User: The target is DNA polymerase III subunit chi from Alphaproteobacteria.

Target sequence: MAEVDFYQLRTSALESALPKLLQKVLDAGHRVRVVGASEARMEALNAALWTFDPASFLPHGGPGDGDADMQPIYLTSESADVTANENGADVVVTIDGVEPVFLDGVSRYLDMFDGRDDSALQAARQRWKRRKAEAHSVNYWQQGEGGRWEKLG

Starting minibinder sequence: SYMDKLLELKKLLIEMEEEKTSSYIDEFLEIAKELKKEGQDEVYEYVEEIVNDFKEFKNEDDLPEVLKKASHFLQRAMRWYPYLNQ

Structure prediction before any mutation:
């Protein structure tokens, strides 16, 4: 059994919302593996995390950066070994509709998706139903005004 | 502090990449010179790679690749610093 949290984007792009979520997860003392649909998507996200706030540093890296075991945030894609845990993460984030592979030692799974895209929203609701049927602890968060997250269920 | 100077270096790299300019290289090198004096040799090795590339930089057509390499090395320095100074 795991904790599964769905994050519905509504008012900002993933590149704006995800760094803030990751900072909170790191501040809580966790290590994070982020899985997206393609290498190109994750390379763009890698660059976005570097530039997000020029006055701060959100430590992260991907396959091309080396030192995976040193990365508190590790960015990878479905084209890599989805059963690997390269950075010893205890939290997994999936984006763009990617399905998580549930791993030993990982107790929290976060699913961030674009709620402005009707197809993505519908697909996320199906993932939500499956997680609830699998007897996971499931929460659903909706992005509100100013980018704040509001719990719906 | 050492971390404050690393953050200043990051700001300069991002500004050079966004503006597509080499005009902040001299300021980068001055801050790096200060870091060298502060005795963090393992962290500084990554900064030194950037310094060497910037000192050898001659062709503006190479700027995007030079800045990309600089960002990779600076990120390594910034990941290593807190672990080495616990």
């Amino acid at each position: 059994m795991a904790e599964v949290d769905f994050y519905q984007l509504r008012t900002s792009a993933l590149e704006s919302a995800l760094p803030k979520l990751l900072q909170k997860v790191l501040d809580a003392g966790h290590r994070v593996r982020v899985v997206g649909a393609s290498e190109a998507r994750m390379e763009a996200l890698n660059a976005a995390l570097w530039t997000f706030d020029p006055a701060s540093f959100l430590p992260h890296g991907g396959p091309g950066d080396g030192d995976a075991d040193m990365q508190p945030i590790y960015l990878t894609s479905e084209s890599a070994d989805v059963t690997a845990n390269e950075n010893g993460a205890d939290v997994v984030v999936t984006i763009d509709g990617v399905e998580p592979v549930f791993l030993d030692g990982v107790s929290r799974y976060l699913d961030m998706f674009d709620g402005r895209d009707d197809s993505a929203l519908q697909a996320a609701r199906q993932r939500w139903k499956r997680r609830k049927a699998e007897a996971h602890s499931v929460n659903y968060w909706q992005q509100g005004e100013g980018g704040r997250w509001e719990k719906l269920g | 502090s050492y971390m404050d100077k690393l953050l200043e270096l990051k700001k300069l790299l991002i500004e050079m990449e966004e503006e597509k300019t080499s005009s902040y290289i001299d300021e980068f090198l001055e801050i790096a010179k200060e870091l060298k004096k502060e005795g963090q040799d393992e962290v500084y090795e990554y900064v030194e790679e950037i310094v060497n590339d910037f000192k050898e930089f001659k062709n503006e057509d190479d700027l995007p690749e030079v800045l990309k390499k600089a960002s990779h090395f600076l990120q390594r320095a910034m990941r290593w610093y807190p672990y080495l100074n616990q």

Everything said here about structures and binding comes from computed predictions, not measurements.

In the first round, what do p.Lys10Glu and p.Met78Val do to the binder?

Reply: They make it a far poorer predicted binder, so the start remains the parent. Lys10, on binder helix 1, hydrogen-bonds to the target backbone at Trp50, Asp53 and Ser56, while Met78, on helix 4, rests against target Trp50 and Phe57. The variant cannot be placed reliably. Glutamate cannot donate those bonds, though either substitution could be responsible.

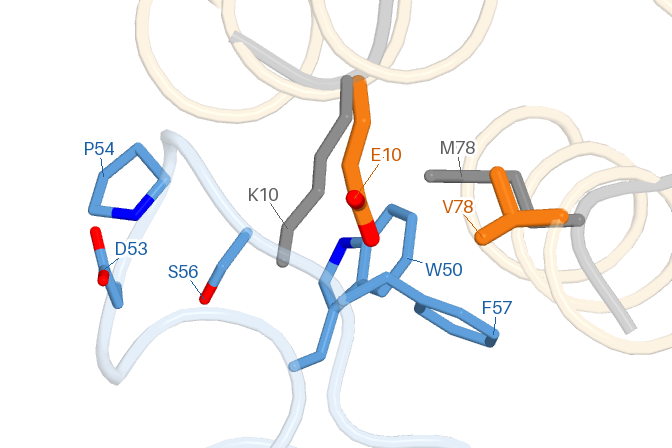
Substitutions p.Lys10Glu and p.Met78Val are overlaid on the parent's pose, with old side chains gray, new ones orange, and target residues including Trp50, Asp53 and Phe57 blue. Dashes in these pictures mark polar contacts in a single prediction; a bond that most other predictions lack is treated as absent in the text.

User: What about p.His72Lys with p.Arg79Ile?

Reply: This is a far better predicted binder and becomes the parent. On helix 4, His72 only grazes target Asp65, whereas Lys72 forms a salt bridge with it. Ile79 gives up arginine's hydrogen bond to the target's His60 backbone, keeps contact with Phe57 and Gln71, and adds Pro59. Binder Trp80 also gains a hydrogen bond to target Asp67. Both charge pairing and nonpolar packing may contribute.

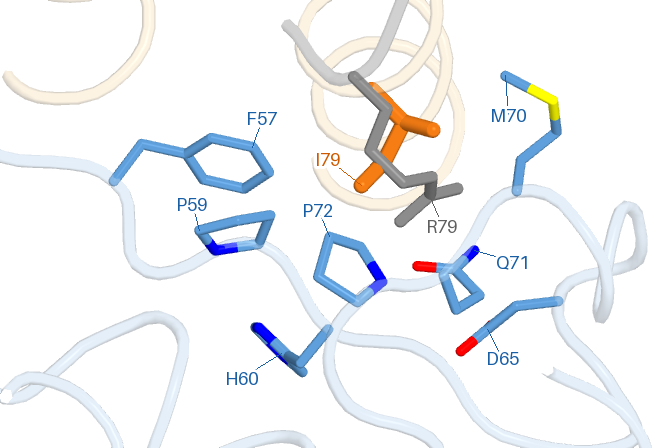
Substitution p.Arg79Ile is shown with target Phe57, Pro59, His60 and Gln71.

User: How does p.Trp80Lys fare?

Reply: It is computed to be strongly favorable and is carried forward. Lys80 retains tryptophan's contact with target Met70 but loses those with Asp67. Meanwhile, binder Gln75 gains hydrogen bonds to target Asn46 and His60, suggesting that removing the bulky ring lets helix 4 settle better.

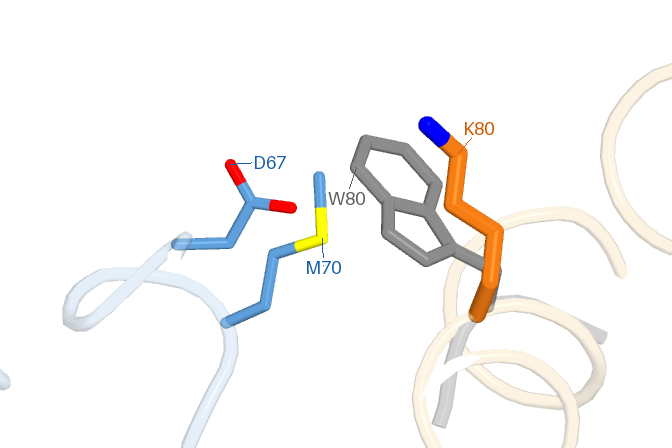
Substitution p.Trp80Lys appears beside target Asp67 and Met70.

User: And p.Leu7His together with p.Ser71Trp?

Reply: The pair is computed to be highly unfavorable and is dropped. In the parent, Leu7 touches target Ser56, and Ser71 hydrogen-bonds to target Trp50. No dependable binding arrangement emerges for the variant. A large ring at binder position 71 may crowd that tryptophan, but the histidine's effect cannot be separated.

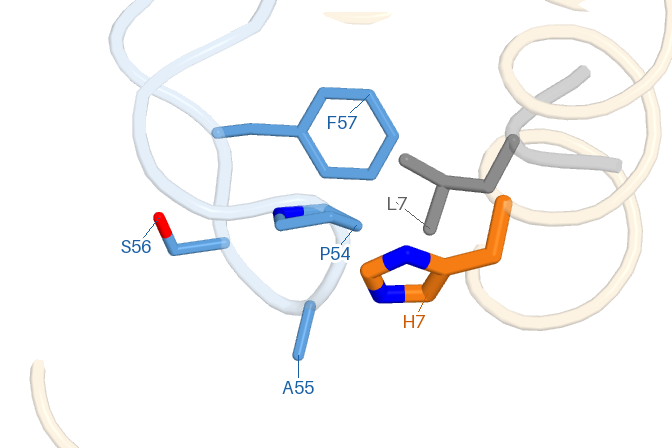
Substitution p.Leu7His is drawn near target Ser56 and Phe57.

User: What happens with p.Met78Ile?

Reply: The result is a much poorer predicted binder, and the parent stays. Ile78 still meets target Trp50 and Phe57, while that phenylalanine loses binder Ile79 and gains Pro82. These shifts hardly explain so large a drop; perhaps branched isoleucine fits the rings less well than flexible methionine.

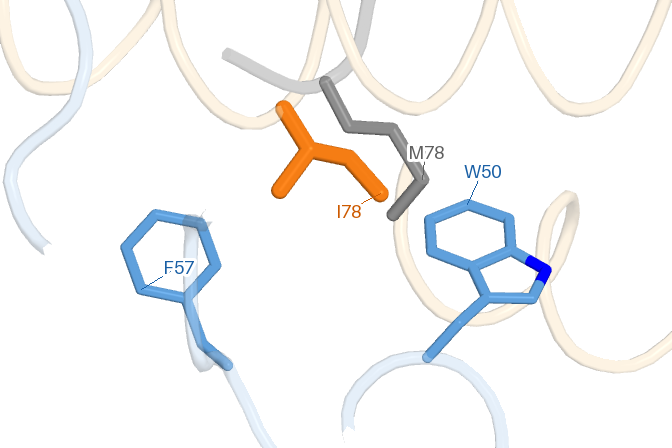
Substitution p.Met78Ile is shown against target Trp50 and Phe57.

User: What does p.Lys10Phe do?

Reply: It is computed to be very unfavorable, so lysine stays. The model finds no trustworthy placement for the variant. Phenylalanine cannot reproduce lysine's hydrogen bonds to the target backbone, which probably anchor helix 1.

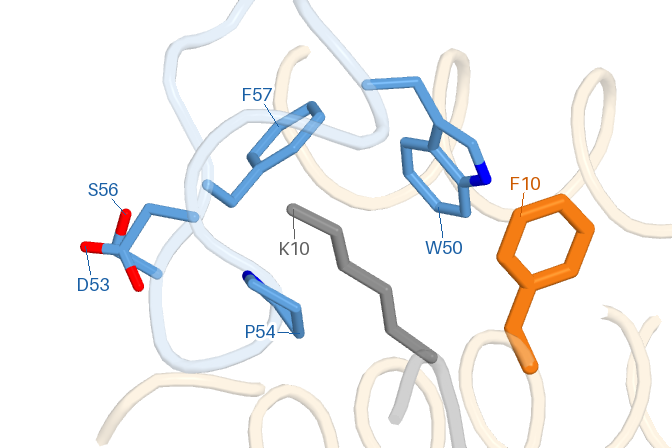
Substitution p.Lys10Phe is overlaid on the parent's pose near target Trp50, Asp53 and Ser56.

User: How about p.Lys10Val plus p.Ile79Tyr?

Reply: Together they give a far poorer predicted binder, which is set aside. Its docking is uncertain. Valine lacks lysine's hydrogen-bonding tip, and tyrosine may be too large where binder Ile79 nestles among target Phe57, Pro59, Met70 and Gln71.

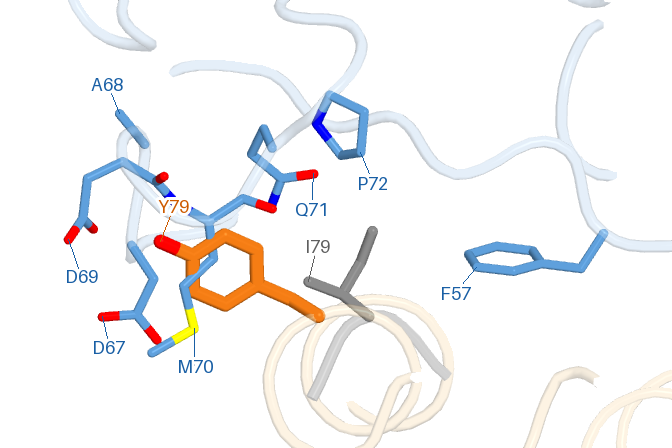
Substitution p.Ile79Tyr is overlaid on the parent's pose beside target Phe57, Met70 and Gln71.

User: What comes of p.Met3Phe and p.Pro82Leu?

Reply: This variant is a better predicted binder and takes over as parent. Phe3, on helix 1, keeps methionine's contact with target Phe57. On helix 4, Pro82 has no stable partner, but Leu82 reaches target Phe57 and Pro59. Binder Gln75 now touches Phe57 too. Fuller coverage of this nonpolar patch plausibly helps, though neither substitution is tested alone.

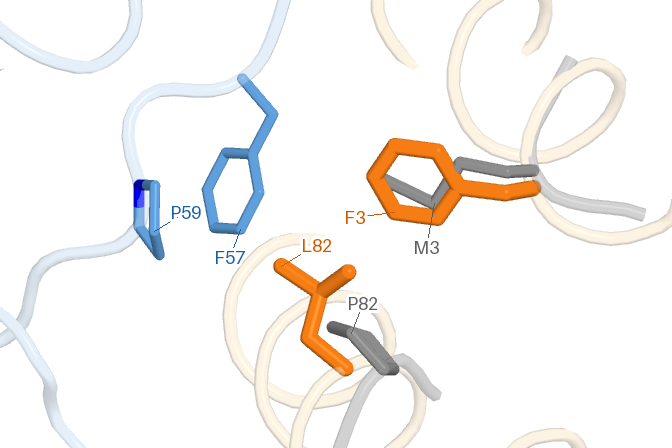
Substitutions p.Pro82Leu and p.Met3Phe appear with target Phe57 and Pro59.

User: And p.Glu38Met with p.Gln75Glu?

Reply: That combination is computed to be strongly unfavorable and is not kept. Position 38, on helix 2, makes no lasting target contact either way. Glu75 still touches target Trp50, but loses glutamine's hydrogen bonds to Asn46 and His60 and sits near the target's negative Asp65. Lost bonds and repulsion are the likelier cause, although an effect from position 38 remains possible.

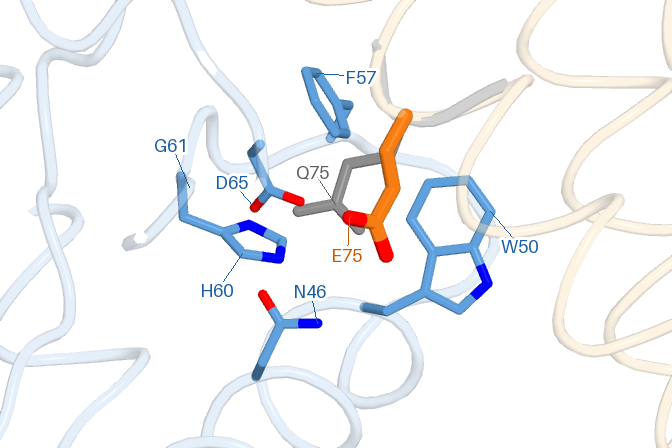
Substitution p.Gln75Glu is shown among target Asn46, Trp50, His60 and Asp65.

User: What about p.Lys10Val with p.Leu74Gly?

Reply: A much poorer predicted binder results, leaving the parent in place. The variant has no well-defined position on the target. Besides removing lysine's bonding group, the pair deletes the leucine side chain that leans on target Trp50, and glycine may loosen helix 4.

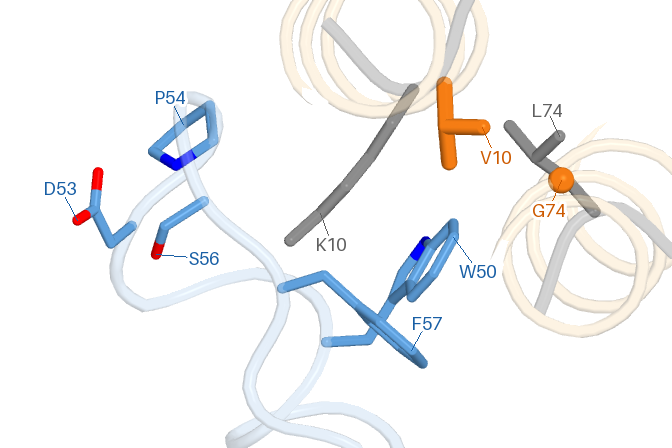
Substitutions p.Lys10Val and p.Leu74Gly are overlaid on the parent's pose near target Trp50, Asp53 and Ser56.

User: How does p.Tyr83His compare?

Reply: It is computed to be about neutral, and the parent keeps tyrosine. Either ring lies against target Met70, which suggests some tolerance at this end of helix 4.

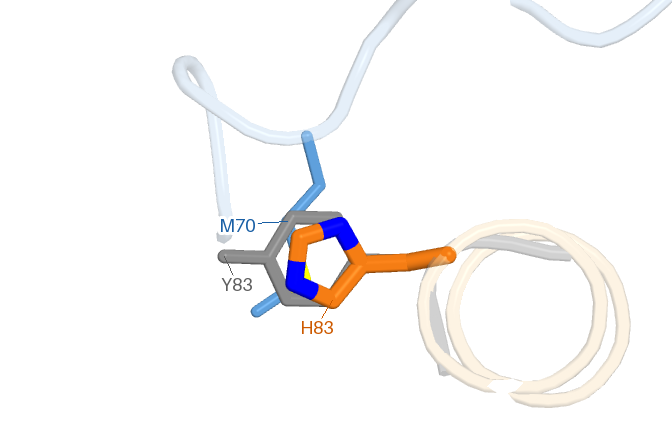
Substitution p.Tyr83His is drawn beside target Met70.

User: What do p.Lys10Glu and p.Met78Arg give?

Reply: They give a far poorer predicted binder and are discarded. No reliable complex is modelled. Glutamate is probably ill suited to the backbone oxygens that lysine engages, while arginine would bring charge where methionine fits against target Trp50 and Phe57.

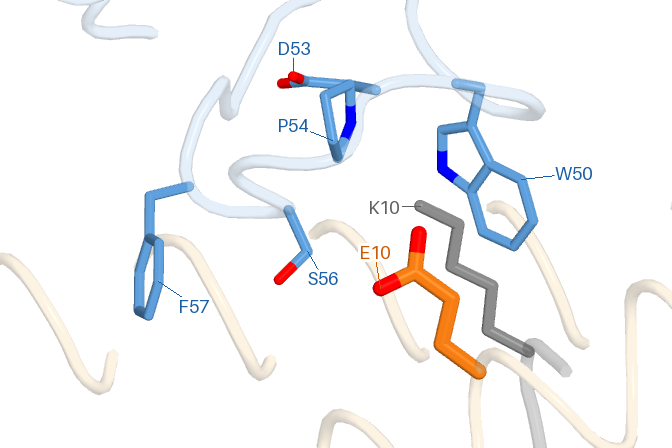
Substitution p.Lys10Glu appears with target Trp50, Asp53 and Ser56.

User: And p.Arg76Ala?

Reply: Predicted binding is essentially unchanged, so the parent stands. Arg76, on helix 4, touches target Asp65 and hydrogen-bonds to its backbone. Alanine does neither, so those contacts apparently add little.

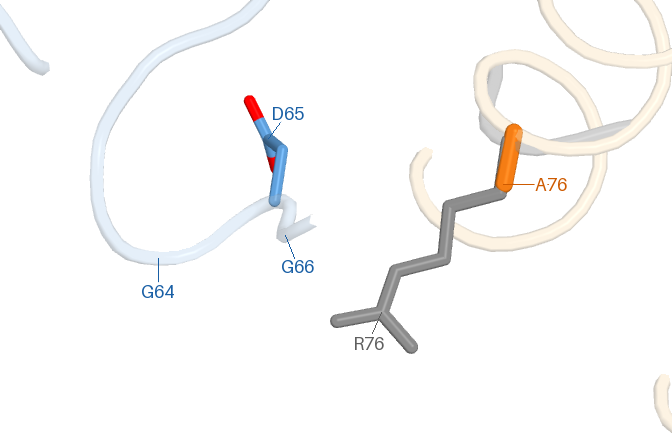
Substitution p.Arg76Ala is shown near target Gly64, Asp65 and Gly66.

User: What happens with p.Lys10Arg and p.Arg76His?

Reply: The pair is computed to be very unfavorable and is left behind. Arg10 keeps lysine's backbone partners and bonds to target Pro54 instead of packing against it. However, binder Ile14 loses Pro54, and binder Ser71 loses its hydrogen bond to target Trp50. His76 touches target Asp65 without bonding. Since alanine is tolerated at 76, the larger Arg10 may be displacing its neighbors, though this round does not isolate it.

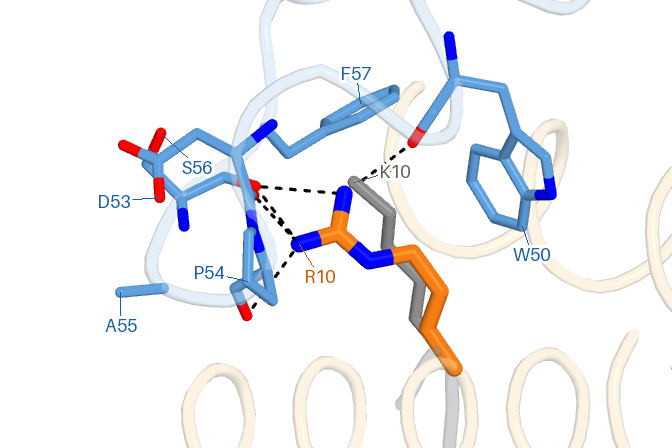
Substitution p.Lys10Arg is drawn with target Trp50, Asp53, Pro54 and Ser56.

User: How does p.Gln75Val turn out?

Reply: It yields a much poorer predicted binder, so glutamine stays. Valine preserves packing with target Trp50 and Phe57 but cannot hydrogen-bond to Asn46 or His60. Binder Ile79 also loses target Gln71, and a new salt bridge from binder Arg76 to target Asp67 does not compensate. Glutamine's amide therefore seems important.

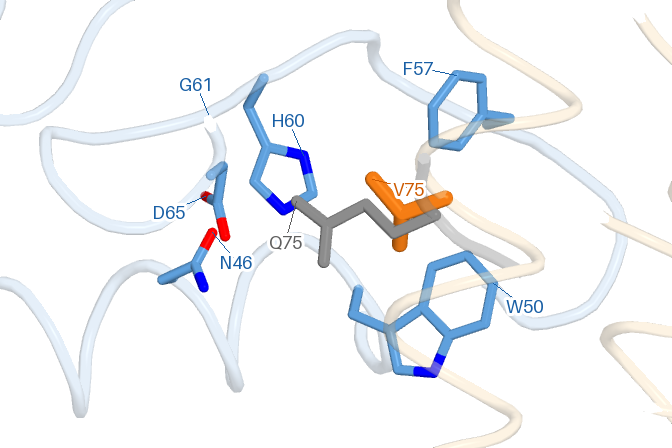
Substitution p.Gln75Val appears among target Asn46, Trp50, Phe57 and His60.

User: What does p.Lys10Phe do in the current parent?

Reply: Again it is computed to be highly unfavorable and is not adopted. The variant finds no convincing placement, so the added packing around target Phe57 apparently cannot replace lysine's hydrogen bonds.

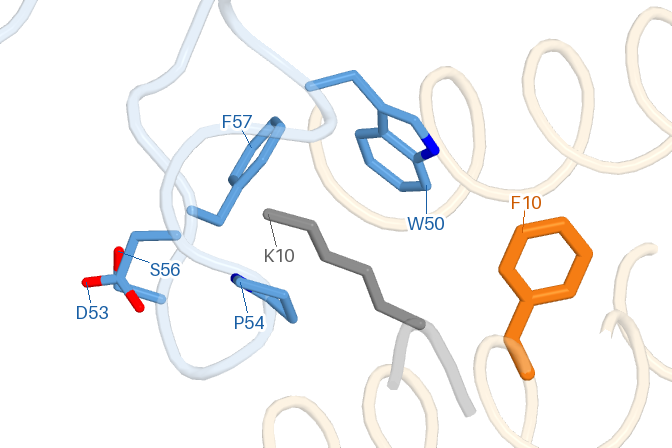
Substitution p.Lys10Phe is overlaid on this parent's pose beside target Trp50, Asp53 and Ser56.

User: Which design ranks highest, and what does this target want?

Reply: The best carries p.Met3Phe, p.His72Lys, p.Arg79Ile, p.Trp80Lys and p.Pro82Leu. It is a far better predicted binder than the start, with a confidently modelled interface.

Final sequence: SYFDKLLELKKLLIEMEEEKTSSYIDEFLEIAKELKKEGQDEVYEYVEEIVNDFKEFKNEDDLPEVLKKASKFLQRAMIKYLYLNQ

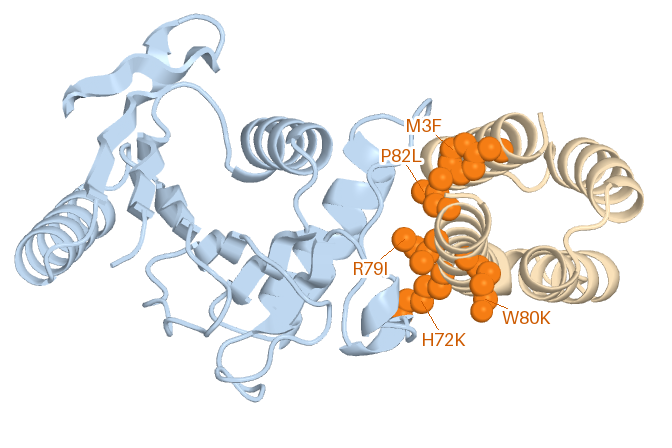
The whole complex shows the target in pale blue and the binder in pale orange, with side chains that differ from the start as orange spheres.

The predictions favor lysine at binder position 10, bonding to the target backbone at Trp50, Asp53 and Ser56, and glutamine at 75, bonding to target Asn46 and His60. Around target Trp50, they favor flexible binder Met78, probably supported by small Ser71 and nonpolar Leu74. Hydrophobic binder Phe3, Ile79 and Leu82 cover the target's Phe57 and Pro59 patch, and lysine is preferred to tryptophan at 80. Binder positions 76 and 83 look more tolerant, and Lys72's salt bridge is absent from the final interface.

The predictions argue against replacing binder Lys10, even with arginine, putting a branched or charged residue at 78, or exchanging the amide at 75 for an acidic or nonpolar side chain, although several of these warnings rest on paired substitutions.